# Antibody Fv variants against an Stn1 domain protein

The target is the CST complex subunit Stn1 N-terminal domain-containing protein from Peronosporaceae.

Target sequence: MSAPKRGGSTAKAFAGQIYSALRYSSRSTPTISGVECSRLWVQGVVVATSEERKQCTVDDGTGVLRLELKVFLKNAPPGVDARPQLGDYIMAIGPMQKVKTDAAVSVRTLVAHQVVKLDAKLQREPMWFLEVIEYWTSVVNTPAT

Starting Fv, numbered sequentially along each chain: VH: QVQLQESGPGLVKPSETLSLTCTVSGFPVDIDAWHWVRQAPGKGLEWLGVIDNEGDTTYNTPFTSRLTISVDTSKNQFSLKLSSVTAADTAVYYCARVVFGYFLHWGQGTLVTVSS VL: EIVLTQSPDFQSVTPKEKVTITCRASQSISKKLHWYQQKPDQSPKLLIKHASTLQSGIPSRFSGSGSGTDFTLTINSLEAEDAATYYCQQSKSLPLTFGQGTKLEIK

Modelled complex:
């Protein structure tokens, strides 16, 4: 099954692909296989959180990606603690930007506009690997003409 | 798995430049910020400076005129140069990565002795 | 620059006793205070992050508390392997600073 049709520019990606694309670029937006990825869909296990849990890192098996959650949390329902916890398997969607972490240092971080905690009961990590591979196979095999 | 390893000469003459390299494994050097910390024998830890993902640096005040931190993306390394060294610069030098304010990953450290 | 002052500088401690090490910041740093253990010829090892959160793999006899300017590292029932130098570190602002260290020895 190919990835959903790209009405917007949301791309499924591994942390490793994102880092590789940014390695030789001064820009925050990665270009993967010739596609400028203004919005990224990532998934992984939360392996670290900031003091207030408004930032976290996720490990998807290819790398550890920093997430900024303030935008997502601003829109969360009142009275609900929507902040991811250590060990959660989550998906997140948003752009890569330069974000201040540690109060004094800015690093490239996915600014999540959407975050969903996924059911750990399912085999989410292996399925995610297949979804990302299928997505980029579809992009490569779908010429612009 | 992020791993850090310092390398460079263990002996530097006074007034010369101390030069060290940190090799980063398991993580691209040019997408995060990287720190140098040192520890004189029998003394405490002293933060030297940081380089961010755009190449911008911040140095601890005593070192602003002598310290240069740089990145070599082709080798996945970042480096420290400290000019005009004296015996007071004798220390174990650590490269390190900070996550949410705390030092999560440290190199093994390399002793640099400043001596004639 | 935020100065961290640890107390005591040195303590000789009987095994299985409770040990308390303090760190005082020159200005409020909320909970942006972290604790490290360092044994001779080794890199520092993270024990406690954000004042009170135990790092993964660290024994539960270690605990941290405090907020603002006064922070405490506690070792409940000291073991011989805990003989080391302990440092606090703040991350409220650059430059990142460490306390001067507290050396623990076994009597």
């Amino acid at each position: 099954m190919s990835a959903p049709k790209r009405g917007g520019s949301t791309a499924k990606a591994f942390a490793g692909q994102i880092y590789s694309a940014l390695r030789y670029s001064s820009r925050s937006t990665p270009t993967i296989s010739g596609v400028e990825c203004s919005r990224l869909w990532v998934q992984g296990v939360v392996v670290a959180t900031s003091e207030e849990r408004k930032q976290c890192t996720v490990d998807d098996g290819t790398g550890v990606l920093r997430l900024e959650l303030k935008v997502f949390l601003k829109n969360a329902p009142p009275g609900v603690d929507a902040r991811p916890q250590l060990g959660d398997y989550i998906m997140a969607i948003g752009p890569m930007q330069k974000v201040k972490t540690d109060a004094a240092v800015s690093v490239r971080t996915l600014v999540a506009h959407q975050v969903v905690k996924l059911d750990a009961k399912l085999q989410r990590e292996p399925m995610w690997f297949l979804e990302v591979i299928e997505y980029w196979t579809s992009v490569v095999n779908t010429p612009a003409t | 798995q992020v791993q850090l390893q310092e390398s460079g000469p263990g002996l530097v003459k006074p007034s010369e430049t101390l030069s060290l390299t940190c090799t980063v494994s398991g993580f691209p050097v040019d997408i995060d910020a990287w720190h140098w910390v040192r520890q004189a024998p029998g003394k405490g830890l002293e933060w030297l400076g940081v380089i961010d993902n755009e190449g911008d640096t911040t140095y601890n005040t005593p070192f602003t005129s002598r310290l240069t931190i740089s990145v070599d993306t082709s080798k996945n390394q970042f480096s420290l140069k400290l000019s005009s060294v004296t015996a007071a610069d004798t220390a174990v030098y650590y490269c390190a990565r900070v996550v949410f304010g705390y030092f999560l990953h440290w190199g093994q450290g390399t002793l640099v002795t400043v001596s004639s | 620059e935020i100065v961290l002052t640890q107390s005591p500088d040195f303590q000789s401690v009987t095994p299985k006793e409770k040990v308390t090490i303090t760190c005082r910041a020159s200005q409020s740093i909320s909970k942006k205070l972290h604790w490290y253990q360092q044994k001779p010829d080794q890199s520092p090892k993270l024990l406690i992050k954000h004042a009170s959160t135990l790092q993964s793999g660290i024994p539960s006899r270690f605990s941290g508390s405090g907020s603002g300017t006064d922070f405490t590292l506690t070792i409940n029932s000291l073991e011989a392997e805990d003989a080391a130098t302990y440092y606090c570190q703040q991350s409220k602002s650059l430059p990142l600073t460490f306390g001067q260290g507290t050396k623990l020895e076994i009597k």

The structures here are computed rather than measured, so read every effect on binding as a prediction.

1. Heavy-chain F27Y/E54D is predicted to be favorable for binding. In CDR-H1, Phe27 rests against target Tyr19, whereas Tyr27 only grazes target Val64. In CDR-H2, the shorter Asp54 keeps the packing and salt bridge that Glu54 makes with target Lys98. These contacts do not explain the gain, and neither substitution can be credited alone. The pair becomes the baseline.

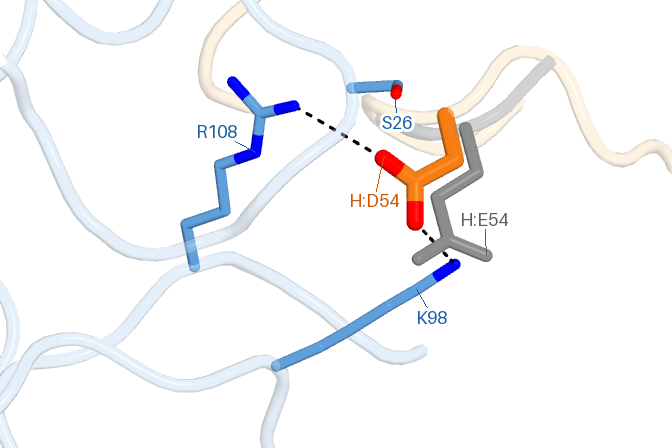
Heavy-chain E54D, with the old side chain in gray, the new one in orange and target Ser26, Lys98 and Arg108 in blue. Dashes in these pictures mark polar contacts in a single prediction; the description keeps to bonds found in a majority of the models.

2. Relative to the baseline, heavy-chain R97K with light-chain S30F seems to leave predicted complex formation about the same. Arg97 in CDR-H3 sits near the like charge of target Arg66, while Ser30 in CDR-L1 hydrogen-bonds to target Glu51. Neither replacement holds a lasting contact. Relieved repulsion may offset the lost bond, or neither may matter much. The baseline stays.

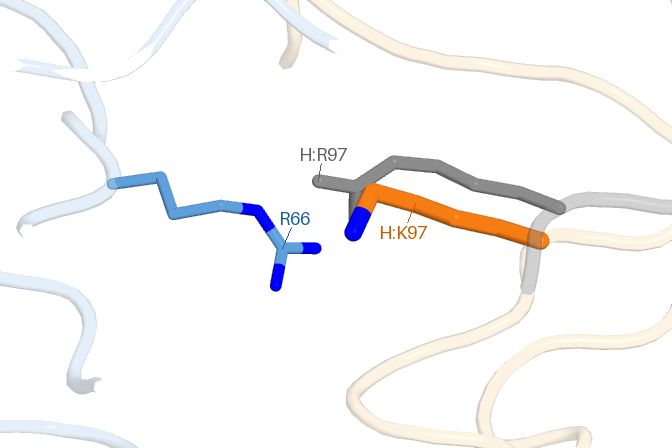
Heavy-chain R97K beside target Arg66.

3. In the light-chain L94Y mutant, predicted binding is diminished. Leu94 in CDR-L3 lies against target Ala103, and with tyrosine there the complex cannot be modeled reliably. The ring may be too bulky for this loop contact, though there is no dependable geometry to confirm it. Leu94 is kept.

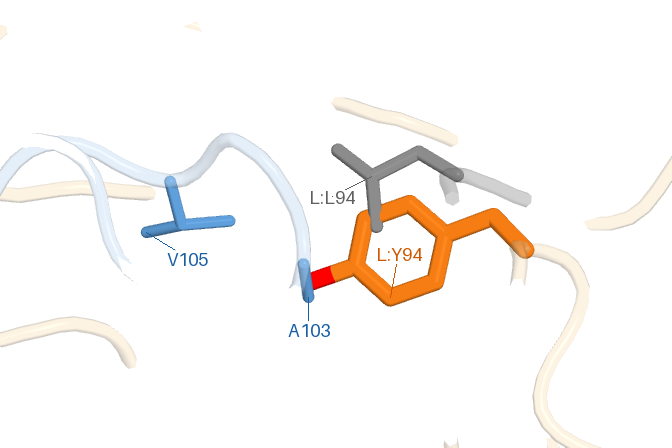
Light-chain L94Y with target Ala103 and Val105.

4. With light-chain K32N, computed affinity is roughly retained from the baseline. Lys32 in CDR-L1 forms a salt bridge with target Asp102 in the baseline, while Asn32 finds no stable partner. Elsewhere, heavy-chain Asn53 gains contact with target Val107. The bridge may be worth little, as is common for charge pairs exposed to water. The substitution is not carried forward.

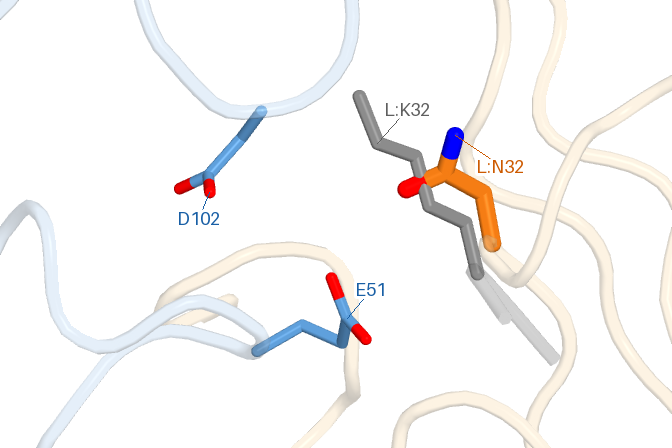
Light-chain K32N with target Glu51 and Asp102.

5. Heavy-chain I31F is predicted to be strongly affinity-enhancing. Ile31 in CDR-H1 reaches only target Tyr19. Phe31 nestles against the target's helical Ile18, Tyr19 and Leu22 and its strand residue Arg108, with which it also shares a backbone-to-backbone hydrogen bond. In CDR-H2, heavy-chain Asp52 now contacts target Ser106, and Asn53 hydrogen-bonds to that serine. The larger ring probably fills a nonpolar space between helix and strand, helping to seat both loops. This design becomes the baseline.

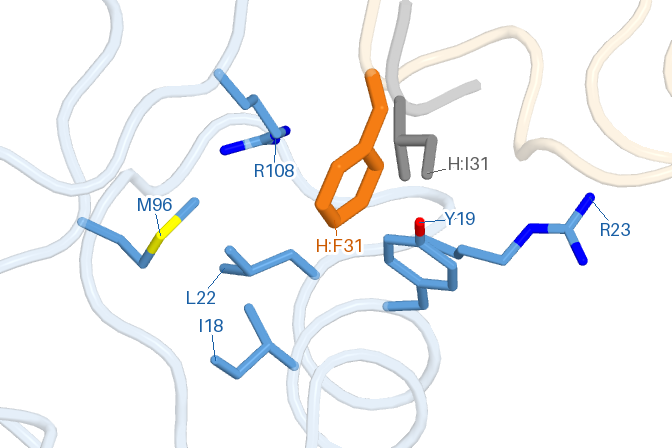
Heavy-chain I31F among target Ile18, Tyr19, Leu22 and Arg108.

6. The variant combining heavy-chain A33P and light-chain K31S is expected to bind the target worse. Pro33 in CDR-H1 meets target Val105 and Val107 more fully than alanine does, and light-chain Ser31 keeps the lysine's contact with target Glu51 while adding a backbone hydrogen bond. However, heavy-chain Asp30 and Phe31 lose their packing with target Arg23 and Ile18, respectively, and heavy-chain Asn53 loses its backbone bond to target Ser106. Proline's rigidity may displace its neighbors, although its effect is not isolated. Both substitutions are dropped.

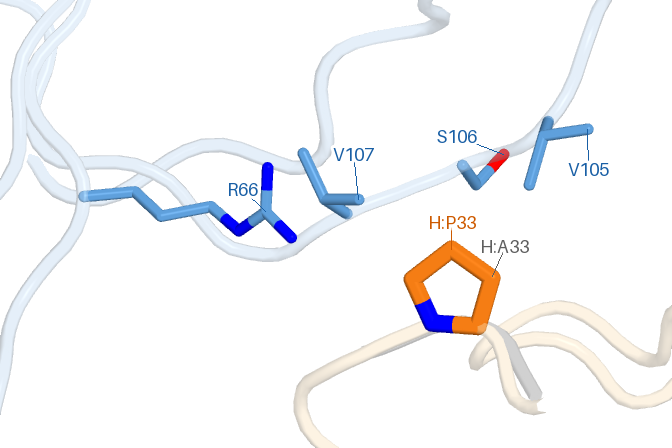
Heavy-chain A33P with target Arg66, Val105, Ser106 and Val107.

7. Heavy-chain P28N/F31Y is computed to be highly unfavorable. Pro28 in CDR-H1 touches target Tyr19 and Arg23, but Asn28 keeps only Arg23. Tyr31 retains only target Tyr19 from the phenylalanine's contacts, and CDR-H2 loosens from target Ser106. A new hydrogen bond from light-chain Ser30 to target Glu51 does not compensate. The added hydroxyl may fit poorly in a nonpolar site, and the baseline is unchanged.

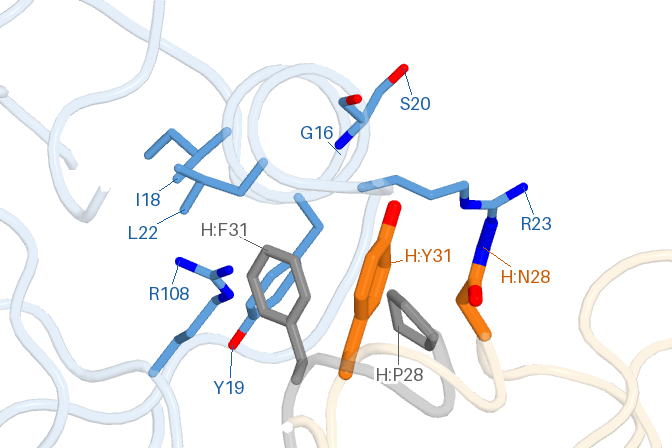
Heavy-chain P28N/F31Y with target Ile18, Tyr19, Leu22, Arg23 and Arg108.

8. Against the baseline, heavy-chain F31Y/V98K seems to strongly disfavor complex formation in the model. Tyr31 contacts target Tyr19, Leu22 and Arg108 and hydrogen-bonds to the helix backbone, but gives up Ile18 and the backbone bond to Arg108. Lys98 in CDR-H3 preserves valine's backbone bond to target Arg66 and adds a salt bridge to target Asp102. CDR-H2 again loses contacts with target Ser106. New polar bonds apparently cannot replace the fit around phenylalanine, and neither substitution is kept.

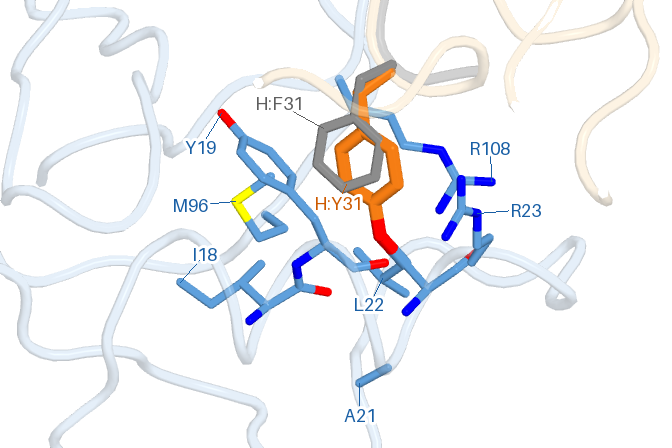
Heavy-chain F31Y with target Ile18, Tyr19, Leu22 and Arg108.

9. In the heavy-chain Y27F/N53V mutant, predicted binding is enhanced. Tyr27 by now touches target Tyr19 and Val64, and Phe27 keeps only Tyr19. Val53 gives up asparagine's side-chain hydrogen bond to target Ser106, but holds the backbone bond and the packing with Ser106 and Val107, and also reaches target Lys98. Heavy-chain Asp54 picks up a hydrogen bond to target Ser106. A nonpolar, beta-branched residue plausibly suits this strand surface, though the substitutions are not separated. Both enter the baseline.

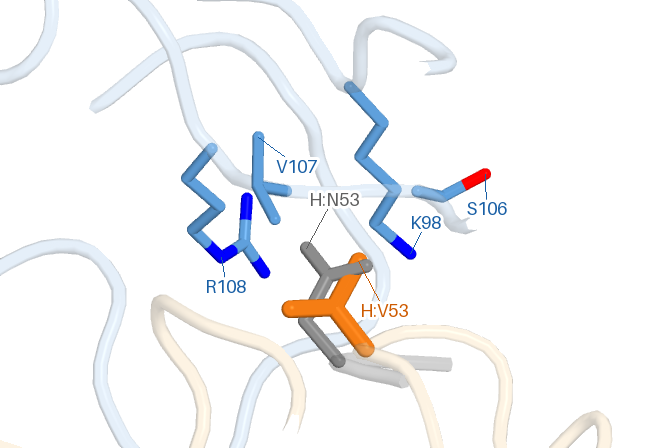
Heavy-chain N53V with target Lys98, Ser106, Val107 and Arg108.

10. For heavy-chain F31R with light-chain K31Y, computed affinity falls far below the baseline. No trustworthy arrangement of the complex emerges, so the new contacts are unknown. Light-chain Lys31 only brushes target Glu51, so the likelier cause is a charge replacing the ring beside target Ile18 and Leu22. The baseline stands.

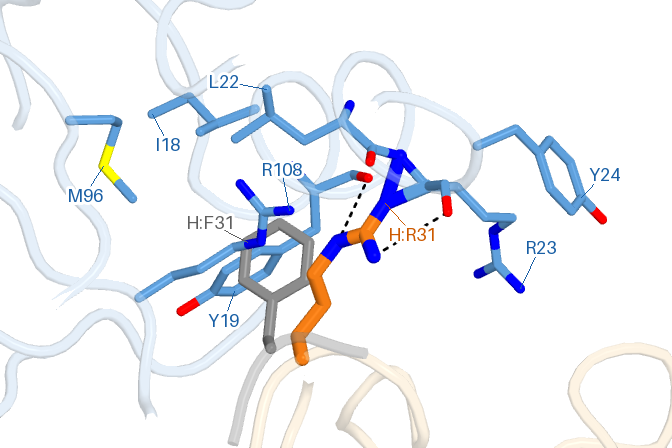
Heavy-chain F31R with target Ile18, Tyr19, Leu22 and Arg108.

11. Heavy-chain D30E is predicted to be affinity-preserving. Either acid in this CDR-H1 position forms a salt bridge with target Arg23 and hydrogen bonds with target Tyr24 and Arg108. The longer glutamate adds packing against Arg23, while heavy-chain framework Asn76 loses its hydrogen bond to that arginine. The trade looks about even, and Asp30 stays.

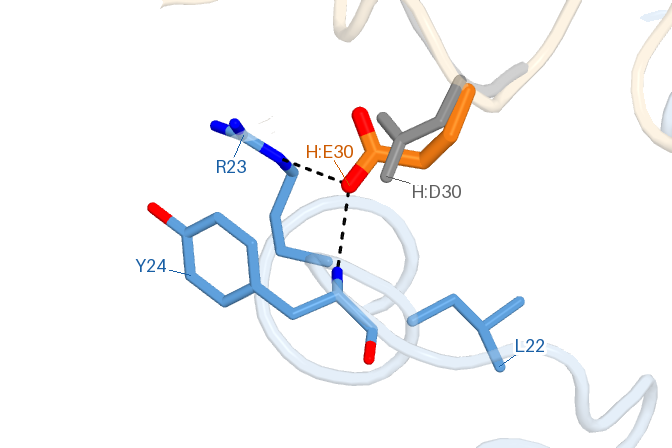
Heavy-chain D30E with target Leu22, Arg23 and Tyr24.

12. The variant with heavy-chain F100Q and light-chain H50K is expected to bind far worse. Phe100 in CDR-H3 covers target Ala48, Thr49, Ser50, Gln55, Cys56 and Thr57, whereas Gln100 merely skims target Glu51, Gln55 and Asp102. In CDR-L2, Lys50 exchanges histidine's packing against target Ser50 and Glu51 for a salt bridge with Glu51. Heavy-chain contacts with target Arg23 and Tyr24 also thin out, although Phe31 gains target Met96. Losing the flat ring across the strands is probably the main cost, and the design is set aside.

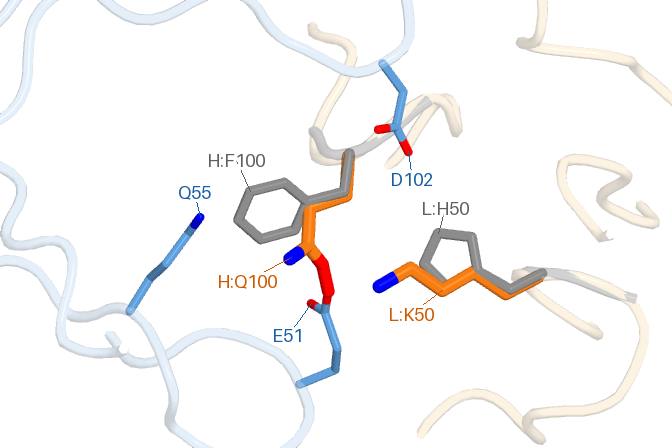
Heavy-chain F100Q and light-chain H50K with target Glu51, Gln55 and Asp102, the old binder superimposed on the new pose.

13. Heavy-chain F31K with light-chain H50R is very unfavorable for predicted binding. It replaces both the ring against the target helix and the histidine against target Ser50 and Glu51, and the resulting model is too uncertain to read. The resemblance to the design carrying heavy-chain Arg31 suggests that positive charge is unwelcome there, though the light-chain change may contribute. Neither is adopted.

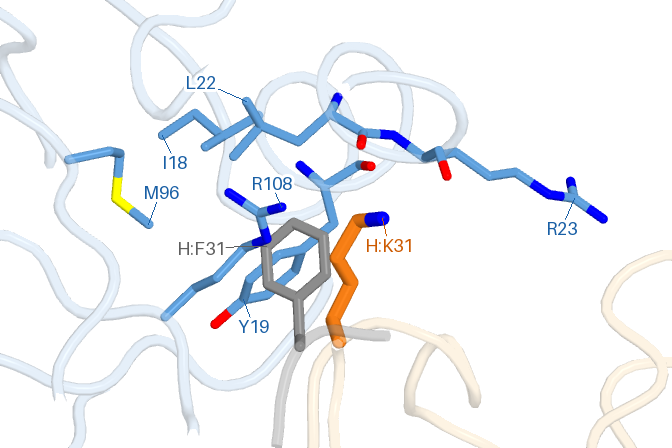
Heavy-chain F31K with target Ile18, Tyr19, Leu22 and Arg108.

14. Compared with the baseline, heavy-chain F31I/V53G appears to sharply disfavor modeled complex formation. Ile31 touches target Tyr19 and Leu22 but no longer Ile18 or Arg108. Gly53 keeps none of valine's contacts with target Lys98, Ser106 and Val107, and heavy-chain Asp52 loses interactions with target Val105 and Ser106. Smaller side chains and a more flexible CDR-H2 probably leave this surface underfilled. The baseline is retained.

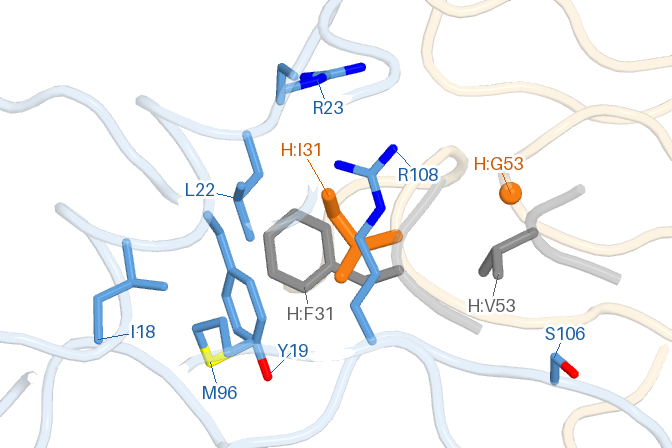
Heavy-chain F31I/V53G with target Ile18, Tyr19, Leu22, Ser106 and Arg108.

15. When heavy-chain P28N/F31Y is made on the baseline carrying Phe27 and Val53, predicted binding is greatly diminished. Asn28 loses proline's contact with target Tyr19 and scarcely reaches Arg23, while Tyr31 again holds only target Tyr19. Heavy-chain Asp30 loses its hydrogen bonds to target Tyr24 and Arg108, and heavy-chain Val53 leaves target Lys98. The penalty thus appears in both backgrounds, and the pair is discarded.

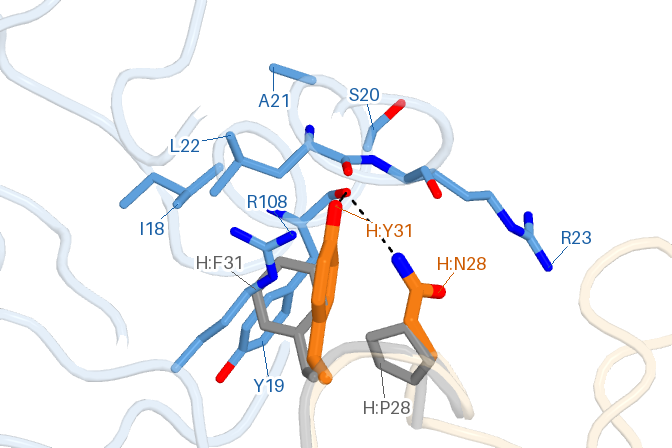
Heavy-chain P28N/F31Y with target Tyr19, Leu22, Arg23 and Arg108.

16. With heavy-chain D52Y and light-chain K32S, computed affinity drops steeply from the baseline. Asp52 lies against target Val105 and Ser106 and hydrogen-bonds to the serine's backbone, but Tyr52 keeps only Val105. Heavy-chain Asp54 loses its bonds to target Lys98 and Ser106, and light-chain Ser32 forfeits the bridge to target Asp102. Since light-chain K32N removes that bridge with little predicted effect, the bulky tyrosine is the likelier cause. Neither substitution is kept.

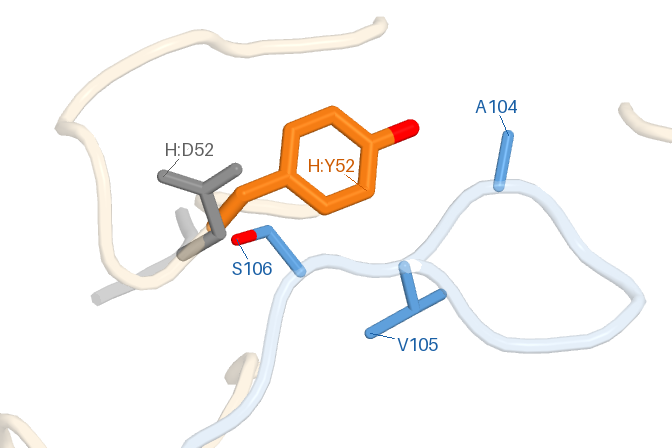
Heavy-chain D52Y with target Ala104, Val105 and Ser106.

Design 9 is the best overall. It differs from the start by heavy-chain I31F/N53V/E54D, is predicted to bind far better, and has a confidently modeled interface.

Final sequence: VH: QVQLQESGPGLVKPSETLSLTCTVSGFPVDFDAWHWVRQAPGKGLEWLGVIDVDGDTTYNTPFTSRLTISVDTSKNQFSLKLSSVTAADTAVYYCARVVFGYFLHWGQGTLVTVSS VL: EIVLTQSPDFQSVTPKEKVTITCRASQSISKKLHWYQQKPDQSPKLLIKHASTLQSGIPSRFSGSGSGTDFTLTINSLEAEDAATYYCQQSKSLPLTFGQGTKLEIK

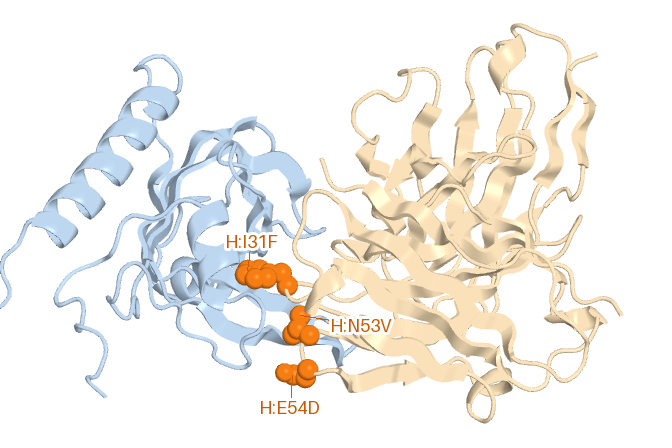
The whole final complex, with the target in pale blue, the binder in pale orange and side chains that differ from the start as orange spheres.

The predictions favor, above all, phenylalanine at heavy-chain 31, against target Ile18, Tyr19, Leu22 and Arg108. On the less direct evidence of paired substitutions, they also favor heavy-chain Phe100 over the strands around target Thr49 and Cys56, and a compact Asp52, Val53 and Asp54 in CDR-H2 against target Lys98 and Val105 to Val107. Either acid serves at heavy-chain 30 opposite target Arg23, while the salt bridge from light-chain Lys32 appears dispensable.

They argue against isoleucine, tyrosine or a positive charge at heavy-chain 31, and against tyrosine at light-chain 94. Heavy-chain Asn28, Pro33, Tyr52, Gly53 and Gln100 are also suspect, though none is tested alone. Added salt bridges do not rescue predicted binding when either phenylalanine's fit is lost.